The target is an Imm40 family immunity protein from Weeksellaceae: MRNNLTYWELLQENGFPMSNINPGSNEFALPIIETLESLKLLDKEKKAILGGDVLVENNGTLIYIYQLLGDEYIYLNWYCDRLKNETYEIYLKRSLSKARKEIENLLKIENQHNKKVYIVLVTEG

The starting binder is a nanobody (VHH), numbered sequentially along its chain: ELQLVESGGGLVQAGGSLTVSCAASGRISDALAMGWSRQAPGKERELVAGIFRSGSTKYADTVKGRFTISRDNAKNTLYLQMNSLKPEDTAMYYCAARFPDGRRGLKRYWGQGTQVTVSG

Backbone model:
Amino acid sequence: MRNNLTYWELLQENGFPMSNINPGSNEFALPIIETLESLKLLDKEKKAILGGDVLVENNGTLIYIYQLLGDEYIYLNWYCDRLKNETYEIYLKRSLSKARKEIENLLKIENQHNKKVYIVLVTEG
Amino acid sequence: ELQLVESGGGLVQAGGSLTVSCAASGRISDALAMGWSRQAPGKERELVAGIFRSGSTKYADTVKGRFTISRDNAKNTLYLQMNSLKPEDTAMYYCAARFPDGRRGLKRYWGQGTQVTVSG
Repeated sequence: MRNNLTYWELLQENGFPMSNINPGSNEFALPIIETLESLKLLDKEKKAILGGDVLVENNGTLIYIYQLLGDEYIYLNWYCDRLKNETYEIYLKRSLSKARKEIENLLKIENQHNKKVYIVLVTEG
Repeated sequence: ELQLVESGGGLVQAGGSLTVSCAASGRISDALAMGWSRQAPGKERELVAGIFRSGSTKYADTVKGRFTISRDNAKNTLYLQMNSLKPEDTAMYYCAARFPDGRRGLKRYWGQGTQVTVSG
């Protein structure tokens, strides 16, 4: 990872453009390892993570994981809303910690199903 | 825009029972999943029970065997029957629905919540 790499640059270099499947989207999906690396950049840039959506590779593109594996996989998509009296600093750390745990669990899912997993992080800012 | 409105919360003694309901302003038969989450002061919301379009259910370990989720698609209403209530079940209970959405894959809706307070 380059010393001055930004989150936006990581998305540009490694991301799958979500406009390919969701017309009008500005979002990018990253593989698991790149998503974990992005957490350091989001921490540095003070961007909390409101949630994540989980996709898998299918026939040269991406689909949402529940579309391939079934509705039970909907709950792999996660959210992390700011609590009513929570400071942004506390929220930032909590949101990064939750994201790390959810993303690390997806390594198990990737191995169980032998399918490459991608994640769209929903970030503040 | 779908609206979810919870009702049926209140004060109940430990060991008691309570049913909370969630009325939807639109069709819930198309929801991929609906569920109940709860939030105690200063804590994150946690999933308590979910019901999938197929009718399959899931429960948090802390409520398994005590709580039952069900839905009535004709009435666009989701229910949570809570038995053997404990003080630890005290929380704001929120209804949620997850629908297909062409722009983000899923769209999530939340209600305003209904307070359940278990004394004793």

All structures and effects described here are computed predictions, unverified by measurement.

Within the binder, the R104K change is predicted to decrease affinity for the target. In the starting design, which serves as the reference, R104 of CDR3 forms a salt bridge with target E27 and a backbone hydrogen bond to target Y64. Lysine keeps the charge, yet the variant cannot be placed reliably on the target. The longer reach or forked guanidinium group of arginine may therefore matter, and R104 stays.

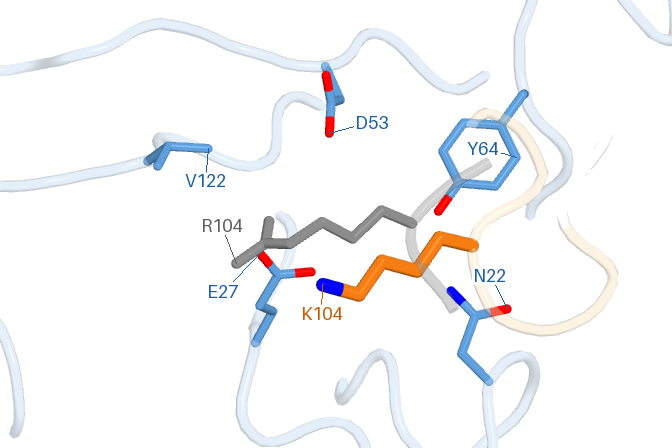
R104K is shown with target N22, E27, D53 and Y64, the old side chain in gray, the new one in orange and the target residues in blue. Only one of the repeated predictions is pictured each time, with dashes for its possible hydrogen bonds; the discussion ignores those that don't recur across predictions.

F52V/R53K/G105E likely disfavors complex formation in the model. In the reference's CDR2, F52 rests against target D71, E72 and Y75, and R53 pairs with D71. In CDR3, G105 makes backbone hydrogen bonds to target Y64 and Y66. The variant disturbs both loops at once and has no well-defined binding mode, so no single substitution can be blamed. None is kept.

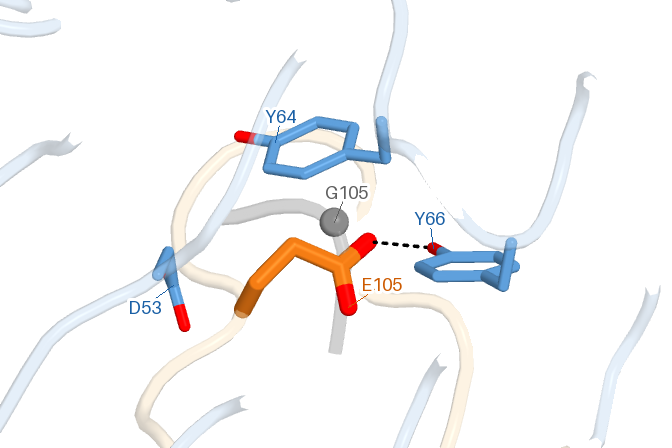
G105E is shown with target D53, Y64 and Y66.

A33Y/R98T seems to diminish predicted affinity. Binder A33 and R98 both lie against target I74 and Y75, and R98 also hydrogen-bonds to the target backbone at I74 and N77. Tyrosine may crowd this shared space, or threonine may fill too little of it, but the modelled complex is too uncertain to tell. The reference stands.

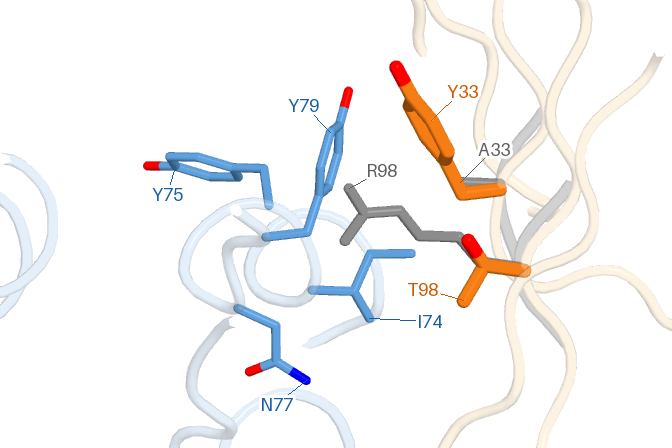
A33Y and R98T are shown with target I74, Y75, N77 and Y79.

The binder's F52W change is expected to decrease its affinity for the target. The phenyl ring of F52 fits against a helical patch formed by target D71, E72 and Y75, whereas tryptophan yields no dependable arrangement of the two proteins. Aromatic character alone appears insufficient, perhaps because the larger indole has the wrong shape for this surface. F52 is retained.

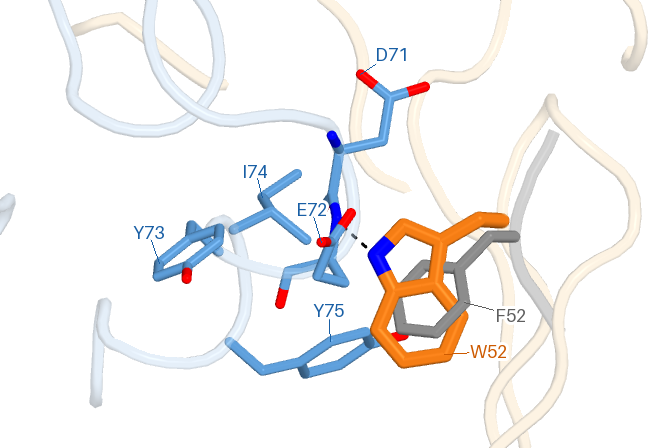
F52W is shown with target residues D71 through Y75.

R104W likely disfavors formation of the predicted complex. Tryptophan offers a broad surface but no positive charge to pair with target E27, and where this variant would sit is unclear. Taken with the lysine result, this suggests that binder position 104 benefits from both the charge and the geometry of arginine. The substitution is dropped.

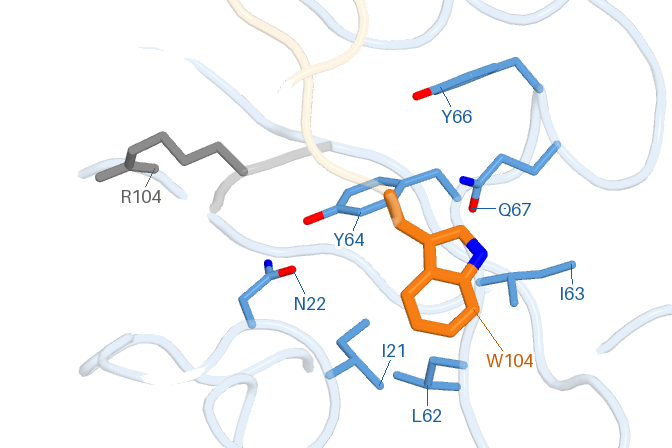
R104W, laid onto the reference pose, is shown with target N22, Y64, Y66 and Q67.

P100M/G105D seems to leave predicted affinity intact. Binder P100 only grazes target Y66, and methionine does little more, brushing Y66 and Q67. Binder D105 gives up glycine's backbone hydrogen bonds to target Y64 and Y66 and lies at the fringe of target D53. Nearby, binder R104 gains packing against Y64 while binder L106 loses it against Y66. These shifts may offset one another, and glycine is apparently not indispensable. With no net gain, the reference is unchanged.

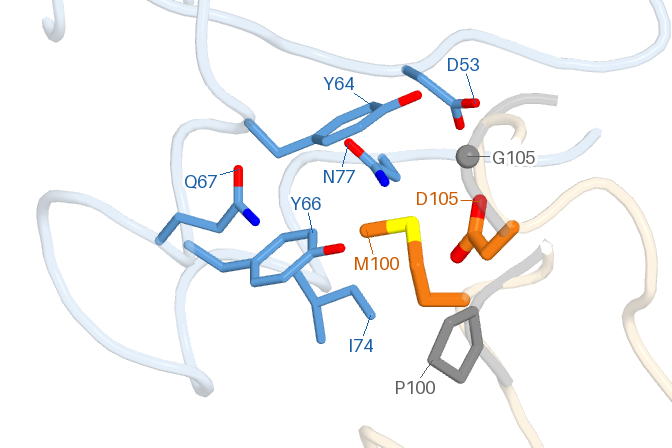
P100M and G105D are shown with target D53, Y64, Y66 and Q67, with the reference binder laid onto the variant's pose.

Within the binder, the F52K change decreases computed affinity for the target. Lysine might seem a natural partner for the acidic target residues D71 and E72, but it removes the ring that covers them and Y75, and no convincing complex emerges. The patch probably rewards close packing more than an added charge. The reference keeps phenylalanine.

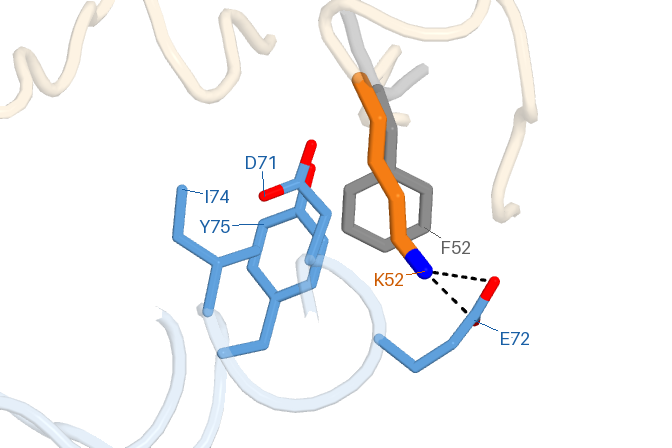
F52K is shown with target D71, E72, I74 and Y75.

L32N/F52N/R103L is predicted to disfavor complex formation. In the reference, L32 of CDR1 nestles against target Y66 and I74, F52 covers the adjoining patch, and R103 makes a backbone hydrogen bond to target N22. Exchanging two hydrophobic side chains for polar asparagines plausibly weakens the packing. The variant's contacts are unresolved, however, and the share due to R103L is unknown. All three substitutions are discarded.

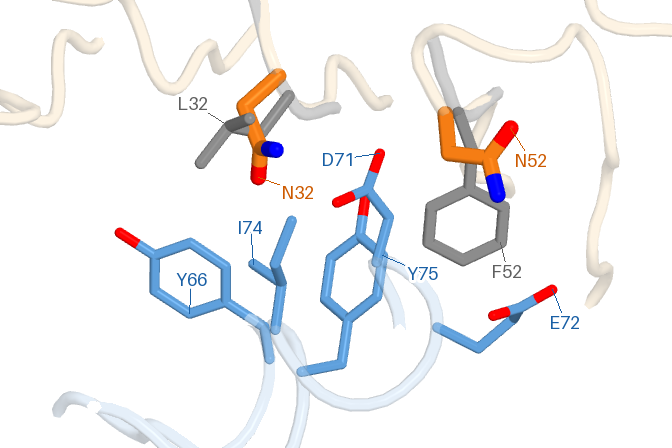
L32N and F52N, laid onto the reference pose, are shown with target Y66, D71, E72, I74 and Y75.

M34Y/G50I/R104Y seems to diminish modelled affinity. Binder M34 and G50 make only glancing contact with target Y75, and both become bulkier, while tyrosine at 104 cannot form a salt bridge with target E27. The variant has no trustworthy binding geometry. Losing the arginine could be enough to explain this, as the single substitutions at 104 suggest, though crowding may contribute. The starting design remains the reference.

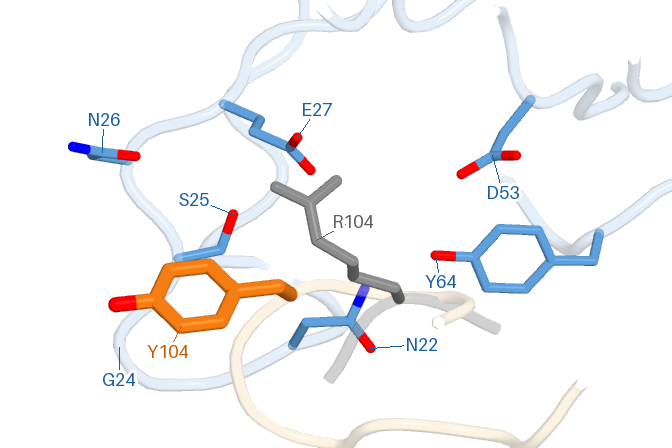
R104Y is shown with target N22, E27, D53 and Y64.

The binder's R98K change does not appreciably alter its predicted affinity for the target. Lysine still leans on target I74, but loses arginine's packing against Y75 and its hydrogen bonds to the target backbone at I74 and N77. Those bonds may be worth little overall, since a charged group must shed water to make them. The substitution is not carried forward.

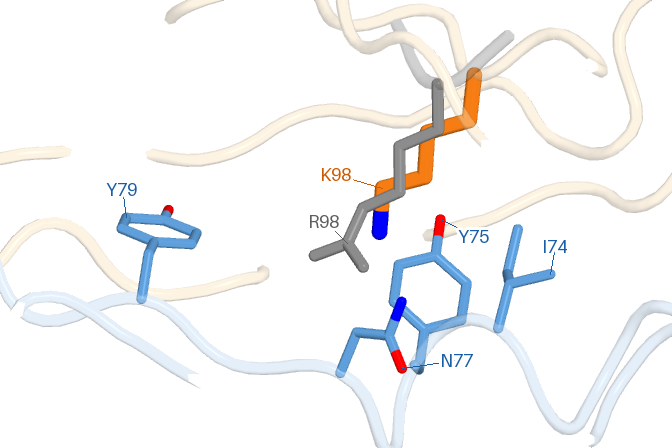
R98K is shown with target I74, Y75, N77 and Y79.

I28T/G102D/R103I likely favors complex formation in the model. Binder position 28 has no lasting contact with the target in either form, position 102 stays at the edge of target N22, and I103 keeps the backbone hydrogen bond that arginine makes to N22. Elsewhere, binder F52 extends its packing to target I74, and binder R104 loses its backbone bond to target Y64. These contacts do not clearly explain the gain or single out a substitution. The variant, with all three, becomes the reference.

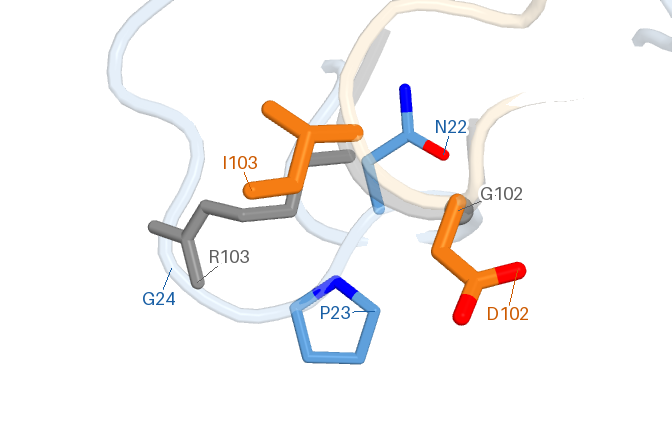
G102D and R103I are shown with target N22, P23 and G24.

R98M seems to enhance predicted affinity. In the current reference, binder R98 lies against target I74 and Y75 and hydrogen-bonds to the I74 backbone. Methionine preserves the packing without the bond or the charge. Since lysine brings no benefit here, the likely advantage is that a nonpolar side chain covers these largely hydrophobic residues without the cost of burying a charge. M98 joins the reference.

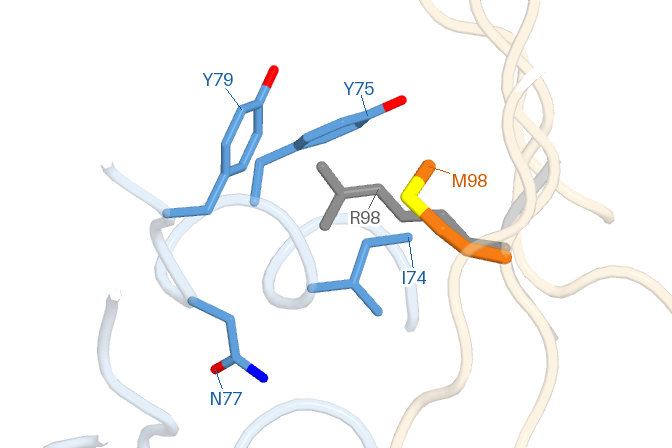
R98M is shown with target I74, Y75, N77 and Y79.

Within the binder, the M34F/R53G/D102L change is predicted to decrease affinity sharply. Glycine at 53 abolishes the salt bridge to target D71, while binder positions 34 and 102 remain in marginal contact with target Y75 and N22, respectively. Binder K58 also loses its packing against Y75, and a backbone hydrogen bond gained between binder G105 and target Y64 does not compensate. The missing salt bridge is the most evident suspect, although no variant isolates it. The set is rejected.

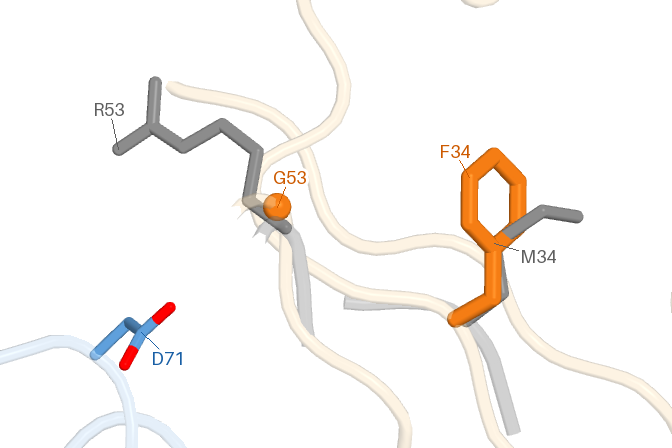
M34F and R53G are shown with target D71.

A33S/D102A/K107H likely disfavors formation of the modelled complex. Binder A33, which in this reference only skims target I74 and Y75, becomes a serine that packs against Y75 and hydrogen-bonds to it. Binder position 102 still just reaches target N22, and position 107 makes no persistent contact. The contacts leave the loss unexplained, but they show that an added hydrogen bond does not guarantee a better design. The reference is kept.

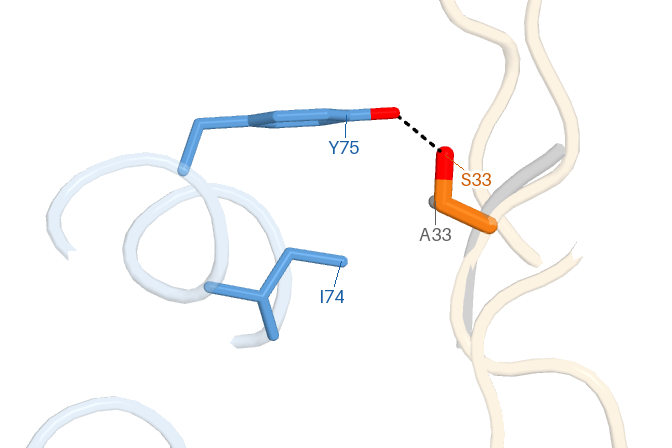
A33S is shown with target I74 and Y75.

G50K/K58S seems to diminish computed affinity. The pair effectively moves a lysine within CDR2: K50 now presses against target Y75, while S58 loses the contact that K58 makes with that ring. Binder A33 also packs more closely against Y75. A charge may be harder to accommodate at position 50, or the contact from 58 may be the more valuable one. Neither substitution is adopted.

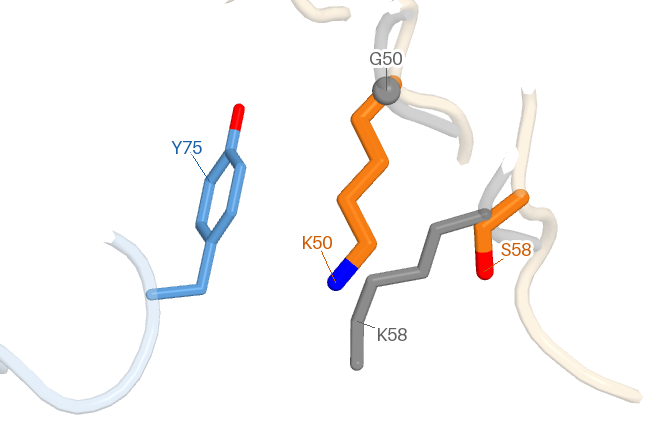
G50K and K58S are shown with target Y75.

The binder's G35N/M98I change is expected to increase its affinity for the target. Binder G35 makes no stable contact, whereas asparagine forms a hydrogen bond to target Y75. Isoleucine at 98 maintains methionine's packing against target I74 and Y75 with a branched, less flexible side chain, and binder L106 regains packing against target Y66 that was lost with R98M. The new bond and a firmer nonpolar fit may both help, but their contributions cannot be separated. Both substitutions are kept.

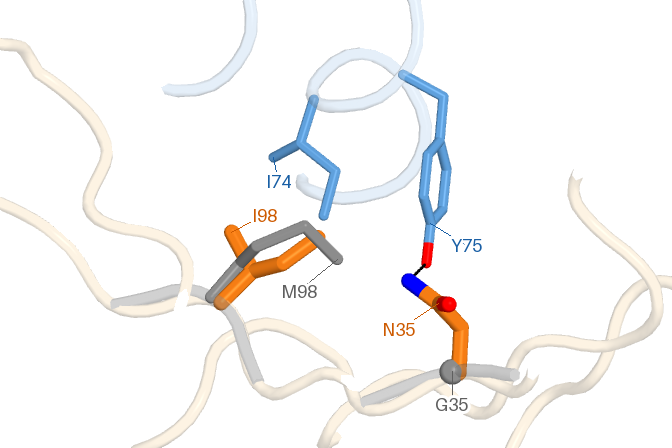
G35N and M98I are shown with target I74 and Y75.

The best design of the series carries I28T/G35N/R98I/G102D/R103I and is predicted to bind far better than the starting nanobody: ELQLVESGGGLVQAGGSLTVSCAASGRTSDALAMNWSRQAPGKERELVAGIFRSGSTKYADTVKGRFTISRDNAKNTLYLQMNSLKPEDTAMYYCAAIFPDDIRGLKRYWGQGTQVTVSG

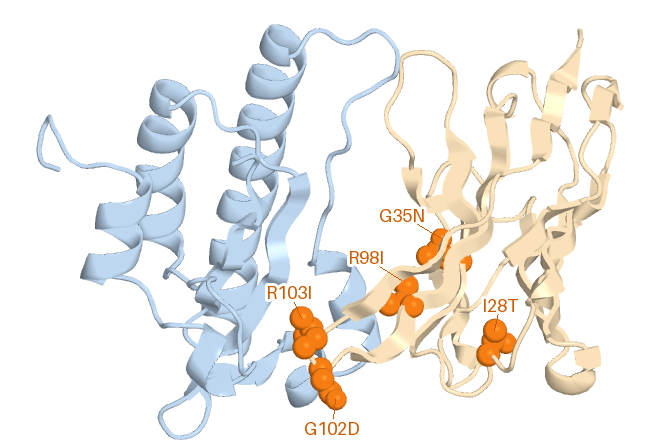
The whole final complex is shown with the target in pale blue, the binder in pale orange and the side chains that differ from the start as orange spheres.

The predictions favor a binder that surrounds target I74 and Y75 with well-fitted, mostly nonpolar side chains. Binder L32, L47, F52, K58, I98 and L106 supply this packing. Position 52 does best with phenylalanine, and position 98 with an uncharged hydrophobic residue, either methionine or, alongside N35 and its hydrogen bond to Y75, isoleucine.

Around this center, the favored design matches the target's charges. Binder R53 pairs with target D71, binder R104 with target E27 and D53, and framework E44 with target R94 and K98. Binder I103 and G105 make backbone hydrogen bonds to target N22 and Y66, respectively, and both positions allow some variation. Binder R108 and W110 cover target Y79, although they, like E44, L47 and L106, are untested by substitution.

The predictions argue most directly against tryptophan or lysine at binder positions 52 and 104. With less certainty, because these substitutions occur only in combinations, they also discourage removing R53 or D102, making L32 polar, enlarging A33, M34 or G50, and giving up K58.